# A minibinder interface on a glyoxalase-family protein

## The sequences and the site

The target, a glyoxalase/bleomycin resistance protein/dioxygenase, has the sequence: MNKVVHFEIPFDDESRAQKFYQDVFGWQITKFPEMDYYLATTTPSDENMKPKEPGAINGGLLKKDPTGEHPVIVIDVPSVDEHISKVESAGGKTIMPKIQVGDFGLYARVADTEGNVIGIWQTLKAC

The starting design is a helical minibinder of 65 residues: DDKEREVYRKFLRALEGTKAGEYFRRLLDRARKADEEDAASILIVAATIQSIFMRKNGLYEELRR

Predicted complex (target, then binder):
């Protein structure tokens, strides 16, 4: 089984969205410098941004674009390449091609059979 | 994958001298020091930031070449 580890919520107006989640749900919203991205902390978390509560996840708020007009979950997978193949064989498609983040991991966005955009993430292990 | 690594280097070069680049580098430094499970939370954030920048600056087109 592959677990959900993160979420992304798109906004049109950053101040309006930030206020909503802070006021309604008490989330801690922190702006990333010089970008339209906010860290959304939904529960007390440690210094590495990891939730302390079992089953909780943190996420982000980001500017809407054609690849992400709706909330997106991010699923942890053992291989992005293999899961892209599985997604396409199962009737989904790749929305954003795989990117590499240093030597640390791979990230892609795909669509399921229903047209929902989801993220998939692979942590690369040190050799 | 050499193409993905090359595009990553272009992303890093584009962020040189910016506050966003400094923060991104610090996220990766923290991930390097954390154990694997704890690093994943940091690295997913870094990946999202990189994806946003790449979409905004046309770097996904480089992956298609």
């Amino acid at each position: 089984m592959n677990k959900v580890v993160h979420f992304e919520i798109p906004f049109d107006d950053e101040s309006r969205a930030q206020k909503f989640y802070q006021d309604v749900f008490g989330w801690q919203i922190t702006k990333f410098p010089e970008m339209d991205y906010y860290l959304a902390t939904t529960t007390p978390s440690d210094e590495n941004m990891k939730p302390k509560e079992p089953g909780a996840i943190n996420g982000g708020l980001l500017k809407k674009d054609p690849t992400g007009e709706h909330p997106v979950i991010v699923i942890d997978v053992p291989s992005v390449d293999e899961h892209i193949s599985k997604v396409e064989s199962a009737g989904g498609k790749t929305i954003m091609p795989k990117i590499q983040v240093g030597d640390f991991g791979l990230y892609a966005r795909v669509a399921d059979t229903e047209g929902n955009v989801i993220g998939i993430w692979q942590t690369l292990k040190a050799c | 994958d050499d193409k993905e690594r090359e595009v990553y280097r272009k992303f890093l070069r584009a962020l040189e001298g910016t506050k966003a680049g400094e923060y991104f580098r610090r996220l990766l430094d923290r991930a390097r020091k954390a154990d694997e499970e704890d690093a994943a939370s940091i690295l997913i954030v870094a990946a999202t930031i990189q994806s946003i920048f790449m979409r905004k600056n046309g770097l996904y087109e480089e992956l298609r070449r």

The site is built on target strands that present hydrophobic and aromatic residues, including V5, Y37, V101, F104, Y107 and W121, beside the polar H6 and E8. Target loops around E34, N48 and D65 border it. Binder helix 3 lies across the strands, while helices 1, 2 and 4 meet the margins.

All structures and binding outcomes described here are computational predictions, and none has been measured. Each trial modifies the running best, and its changes are carried forward only if predicted binding improves.

## Contacts around the target's K98 to F104 segment

Trial 1 combines Y8->V and L43->F. Binder Y8, in helix 1, rests on target V101 and G102, and L43, in helix 3, lies against target F104 and W121. Were the binder to take on both, the predicted result would be a loss of binding. The variant cannot be placed reliably on the target, so its contacts are unknown. Valine may be too short or phenylalanine too bulky, but the two effects cannot be separated.

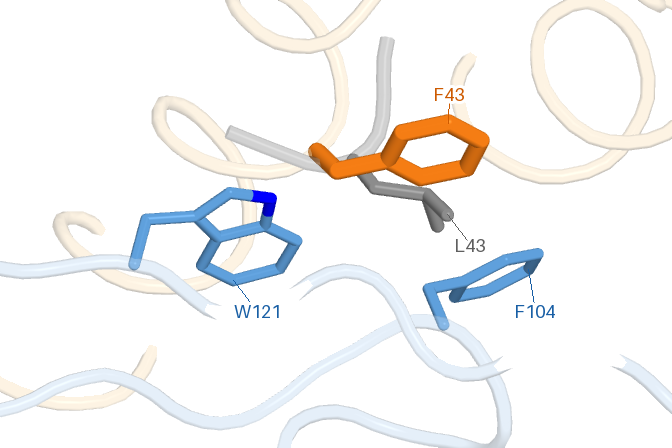
L43->F beside target F104 and W121, with the old side chain in gray, the new one in orange and target residues in blue. Throughout, dashed lines are the polar contacts of just the one model drawn; the description keeps to bonds found in a majority of the models.

Trial 2 makes A31->P in helix 2 and A46->I in helix 3, where the alanines only graze target F104 and V101, respectively. In this mutant, predicted binding is about preserved. Binder I46 now leans on target V101, while P31 has no lasting partner and helix 1 loses contacts with target K98 and Q100. The gains and losses may cancel.

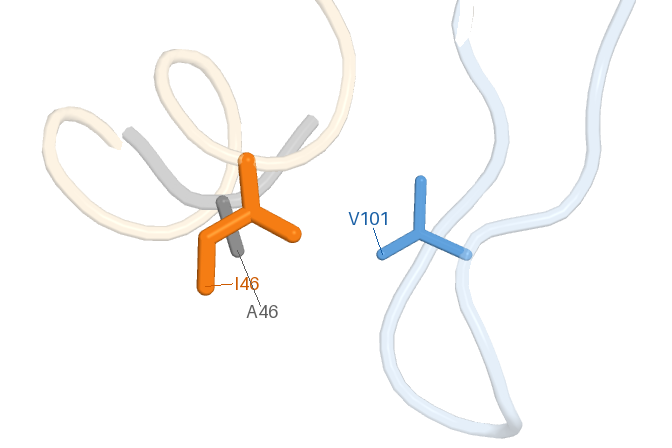
A46->I beside target V101.

Trial 3 introduces D1->E, T18->K and R32->N. Binder D1 forms a salt bridge with target K98, the loop residue T18 brushes target E34, and R32 in helix 2 lies on target F104. The changes leave the modelled hold on the target much as it was. Binder E1 loses the bridge, K18 stays marginal, and N32 keeps target F104 while hydrogen bonding through backbone to target K125. The terminal salt bridge appears dispensable.

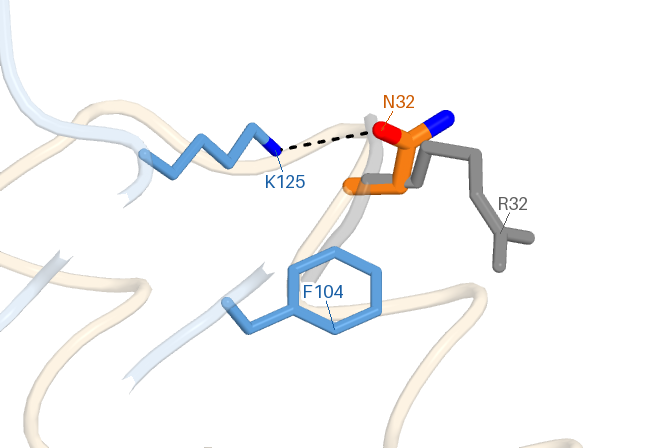
R32->N with target F104 and K125.

Trial 4 pairs R5->M in helix 1 with L28->M in helix 2. Binder R5 touches target Q100 and pairs with target D103, while L28 meets target F104. Set against the running best, the variant is predicted to be a stronger binder, and both changes are kept. Binder M5 gives up the salt bridge and settles on target G102, and M28 reaches target V101 as well as F104. Flexible nonpolar chains plausibly fit this hydrophobic patch better, although neither can be credited alone.

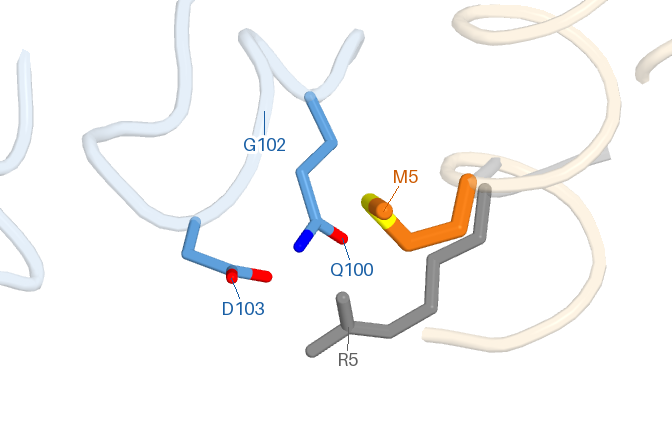
R5->M with target Q100, G102 and D103.

## The central strands and the loops at target E34 and N48

Trial 5 makes E4->D in helix 1, with I42->L and I49->F in helix 3. Binder E4 contacts target K98 and Q100, I42 touches target N48, and I49 sits among target F32, M35 and Y37. The variant's computed affinity is lower than that of the running best. Binder D4 gains a salt bridge to target K98, but the binder shifts, L42 only skims target F32, and F49 finds no stable contact. Backbone hydrogen bonds to target E34 also disappear. One reading is that a rigid ring does not fit where I49 sits.

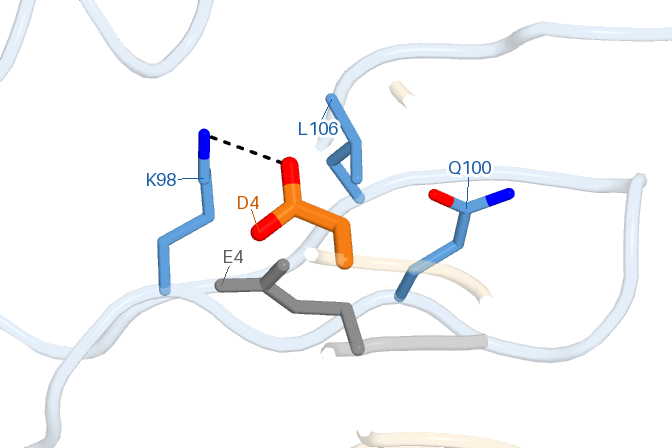
E4->D with target K98, Q100 and L106.

Trial 6 combines Y8->F with A40->I and S41->N in helix 3. Binder Y8 covers target V101 and G102, A40 scarcely reaches target T123, and S41 touches target M49. Taking on these changes improves predicted binding, and the variant becomes the running best. Binder F8 and N41 keep their predecessors' partners, whereas I40 extends to target V5, D76 and W121. Elsewhere, binder R32 gains a salt bridge to target D103 and I44 reaches target V74. Filling the space over the strands with isoleucine is a likely contribution, though it is not isolated.

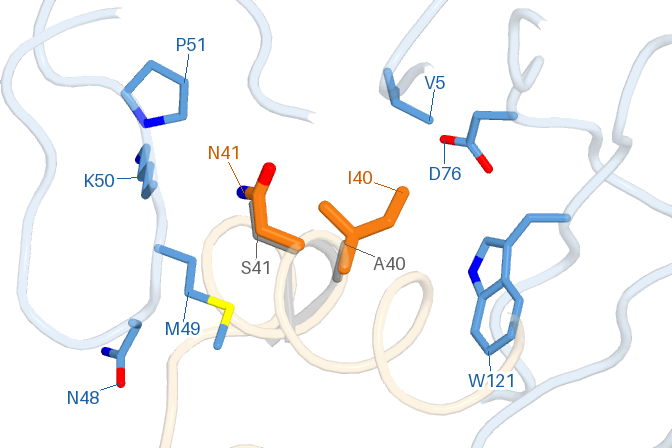
S41->N and A40->I among target residues including V5, M49, D76 and W121.

Trial 7 replaces arginines of helix 2 through R30->A and R32->N. Binder R30 hydrogen bonds to the backbone of target E47 and touches target N48, and R32 engages target D103 and F104. Predicted binding is diminished in this mutant. Binder A30 hardly reaches the loop, and N32 retains target F104 without the salt bridge. R32->N is tolerated in trial 3, before that bridge exists, so its loss may matter here, as may the truncation of R30.

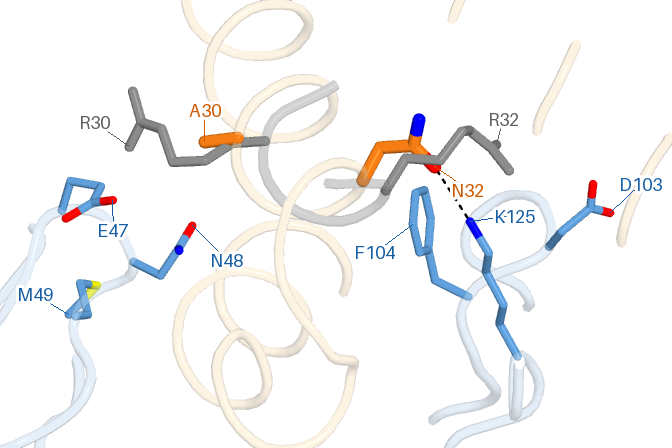
R32->N and R30->A with target residues including E47, N48, D103 and F104.

Trial 8 makes A20->L and Y23->E in helix 2, together with I49->V. Binder A20 has a backbone hydrogen bond to target E34, Y23 lies on target F32 and P33, and I49 meets target F32, M35 and Y37. The changes leave the predicted hold roughly where it was. Binder L20 spreads over target F32, E34 and M35, E23 keeps the tyrosine's partners, and V49 loses target Y37. The added leucine packing may offset both the smaller valine and the loss of backbone hydrogen bonds to target E34.

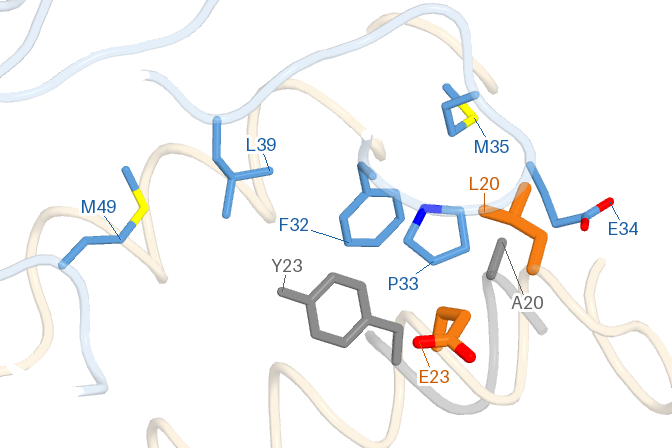
A20->L and Y23->E with target residues including F32, P33, E34 and M35.

Trial 9 introduces R32->I, N41->M and I42->N. Binder R32 contacts target D103 and F104, while N41 and I42 touch target M49 and N48, respectively. Against the running best, this variant is modelled as a far weaker binder. Binder I32 keeps only target F104, M41 reaches target M49 and N58, and N42 moves to target M49. Losing the salt bridge while making position 42 polar is a plausible cause, and added bulk at position 41 may contribute.

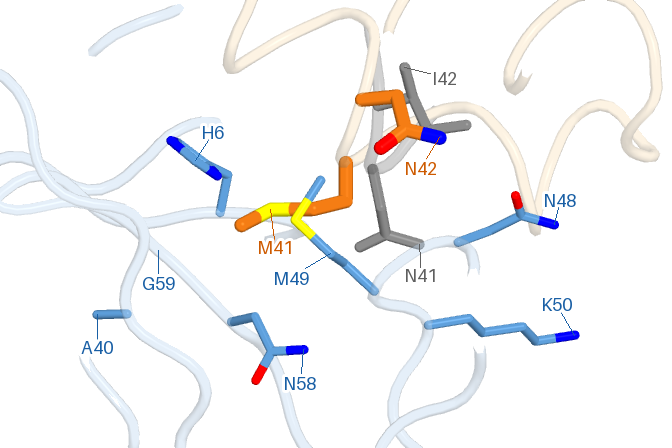
N41->M and I42->N with target residues including H6, N48, M49 and N58.

## The rim, from target D103 to K50 and D65

Trial 10 combines M5->R, M28->Y and D38->P. Binder M5 lies on target Q100 and G102, M28 lies on target V101 and F104, and D38 in helix 3 forms a salt bridge with target K50. The expected affinity is far lower than that of the running best. Binder R5 only grazes target Q100, Y28 keeps the methionine's partners, and P38 trades the bridge for contact with target F104. Binder R32 also loses target D103 and F104. The tyrosine may displace that arginine, and proline may disturb helix 3 as well as removing a charge.

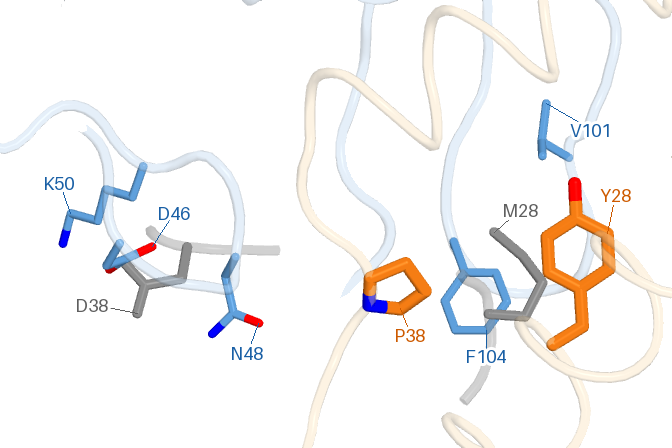
M28->Y and D38->P with target residues including K50, V101 and F104.

Trial 11 makes D1->L, R30->K and I42->V. Binder D1 pairs with target K98, R30 contacts target E47 and N48, and I42 also touches target N48. Were the binder to adopt these, predicted binding would be essentially unchanged. Binder L1 finds target L106, K30 only skims the loop, and V42 stays on target N48, adding a hydrogen bond between their backbones. Neither the terminal bridge nor the hydrogen bond of R30 seems essential, though the new contacts may compensate.

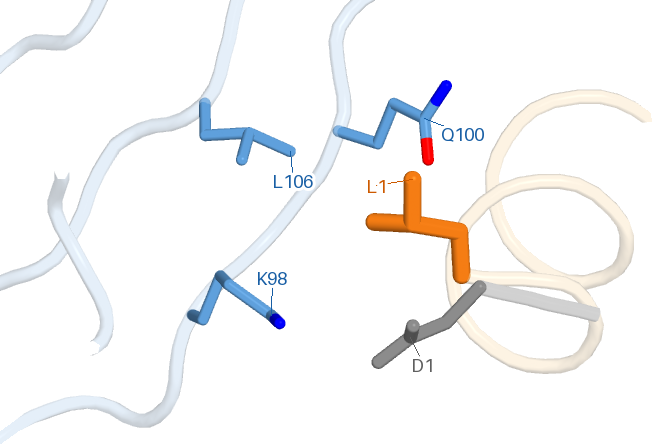
D1->L with target K98, Q100 and L106.

Trial 12 introduces K19->N, R55->Y and L63->V, in helices 2, 3 and 4. Binder K19 contacts target E34, R55 forms a salt bridge with target D65 and touches target T67, and L63 brushes target P97, K98 and I99. The mutant's computed binding is diminished. Binder N19 adds a hydrogen bond to target E34, Y55 lies along target D65, P66 and T67, and V63 has no persistent contact. Leaving target D65 without its positive partner may account for the decline.

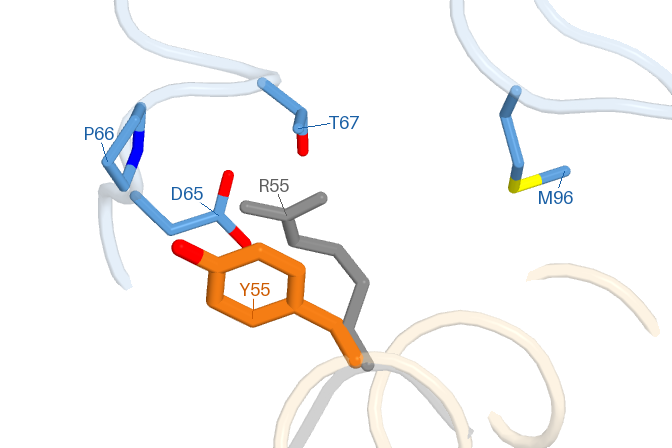
R55->Y with target D65, P66, T67 and M96.

## Helix 3 over target E8, Y37 and L62

Trial 13 enlarges side chains along helix 3 with N41->Y, T48->Y and S51->L. Binder N41 touches target M49, T48 hydrogen bonds to target E8 beside target Y37, and S51 lightly meets target M96 and I99. The changes leave the predicted hold far looser. Each new residue makes fuller contact: Y41 with target M49, K50 and P51, L51 with target M96, and Y48 with target H6, E8, Y37, L62, V74 and Y107. However, the hydrogen bond moves from target E8 to Y107, and binder I44, V45 and A47 lose target V74, L39 and Y107, respectively. The bulky residues probably prop the helix away from its close fit.

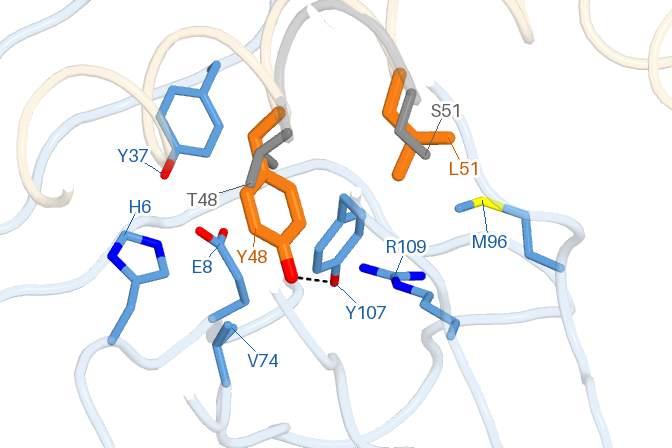
T48->Y and S51->L with target residues including E8, Y37, M96 and Y107.

Trial 14 combines E4->P, A46->L and I52->R. Binder E4 touches target K98 and Q100, A46 grazes target V101, and I52 in helix 3 lies against target M35, Y37 and L62. Set against the running best, the variant is predicted to bind more strongly, and it is carried forward. Binder P4 and L46 make only glancing contacts. R52 keeps target L62, hydrogen bonds to the backbone of target K63 and forms a salt bridge with target D65. Arginine, with its nonpolar stem and charged tip, offers the most visible explanation, although the other changes may share in the gain.

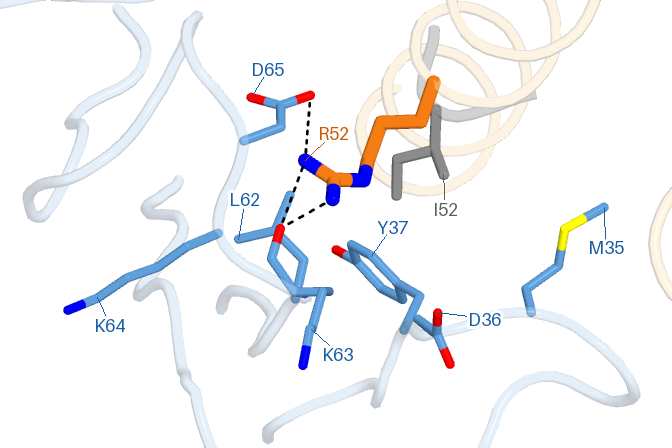
I52->R with target residues including M35, Y37, L62, K63 and D65.

Trial 15 makes Y23->F, T48->Y and R52->Y. Binder Y23 rests on target F32 and P33, T48 contacts target E8 and Y37, and R52 engages target L62, K63 and D65. The variant's modelled affinity is far below that of the running best. Binder F23 keeps the same partners, but Y48 again spreads across the strands without a hydrogen bond to target E8. Y52 loses the arginine's polar interactions and makes only faint contact. Positions 48 and 52 are therefore the likelier sources of the loss.

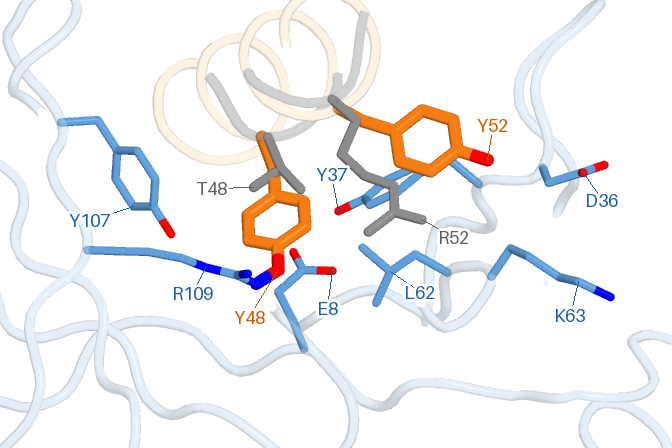
T48->Y and R52->Y with target residues including E8, Y37, L62, K63 and Y107.

Trial 16 pairs Y23->M with V45->M. Binder Y23 covers target F32 and P33, and V45 in helix 3 sits against target Y37, L39 and M49. Adopting both would be expected to weaken binding. Binder M23 retains the tyrosine's partners, M45 exchanges target M49 for F32, and I40 loses target D76. Since glutamate is tolerated at position 23 in trial 8, the longer chain at position 45 is the more likely cause, but the contacts do not settle this.

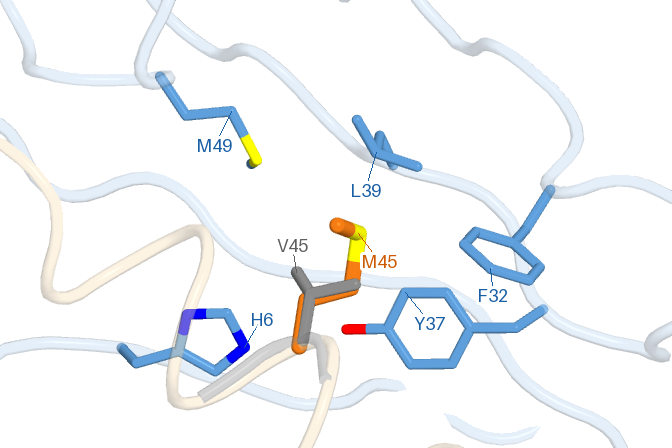
V45->M with target H6, F32, Y37, L39 and M49.

## The interface as a whole

The best design overall comes from trial 14 and has the sequence: DDKPMEVFRKFLRALEGTKAGEYFRRLMDRARKADEEDAINILIVLATIQSRFMRKNGLYEELRR

It carries E4->P, R5->M, Y8->F, L28->M, A40->I, S41->N, A46->L and I52->R. Its interface is modelled with confidence, and its predicted binding is far better than that of the starting design.

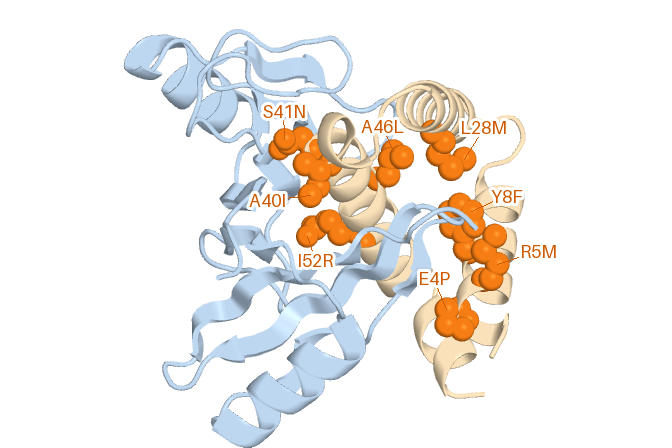
The final complex, with the target in pale blue, the binder in pale orange and side chains that differ from the start as orange spheres.

The predictions favor a binder whose helix 3 fits closely over the target strands, with aliphatic residues at I40, L43, I44, V45, A47 and I49 and a small hydrogen bonding residue, T48, facing target E8. Beside the target's N48 loop, they favor a compact polar residue at binder position 41 and isoleucine or valine at 42. Binder M5, F8 and M28 supply nonpolar cover for the patch from target V101 to F104. At the rim, complementary charges are preferred: binder R32 with target D103, binder D38 with target K50, and binder R52 with target D65, with binder R55 nearby.

Because every trial combines changes, these assignments remain inferences. Binder position 1 appears permissive, and position 46 accepts larger aliphatic residues. The predictions disfavor variants that remove the rim charges, make position 42 polar, place long side chains at 41 or 45, or introduce aromatic rings at 43, 48, 49 or 52, even when the larger residue touches more of the target.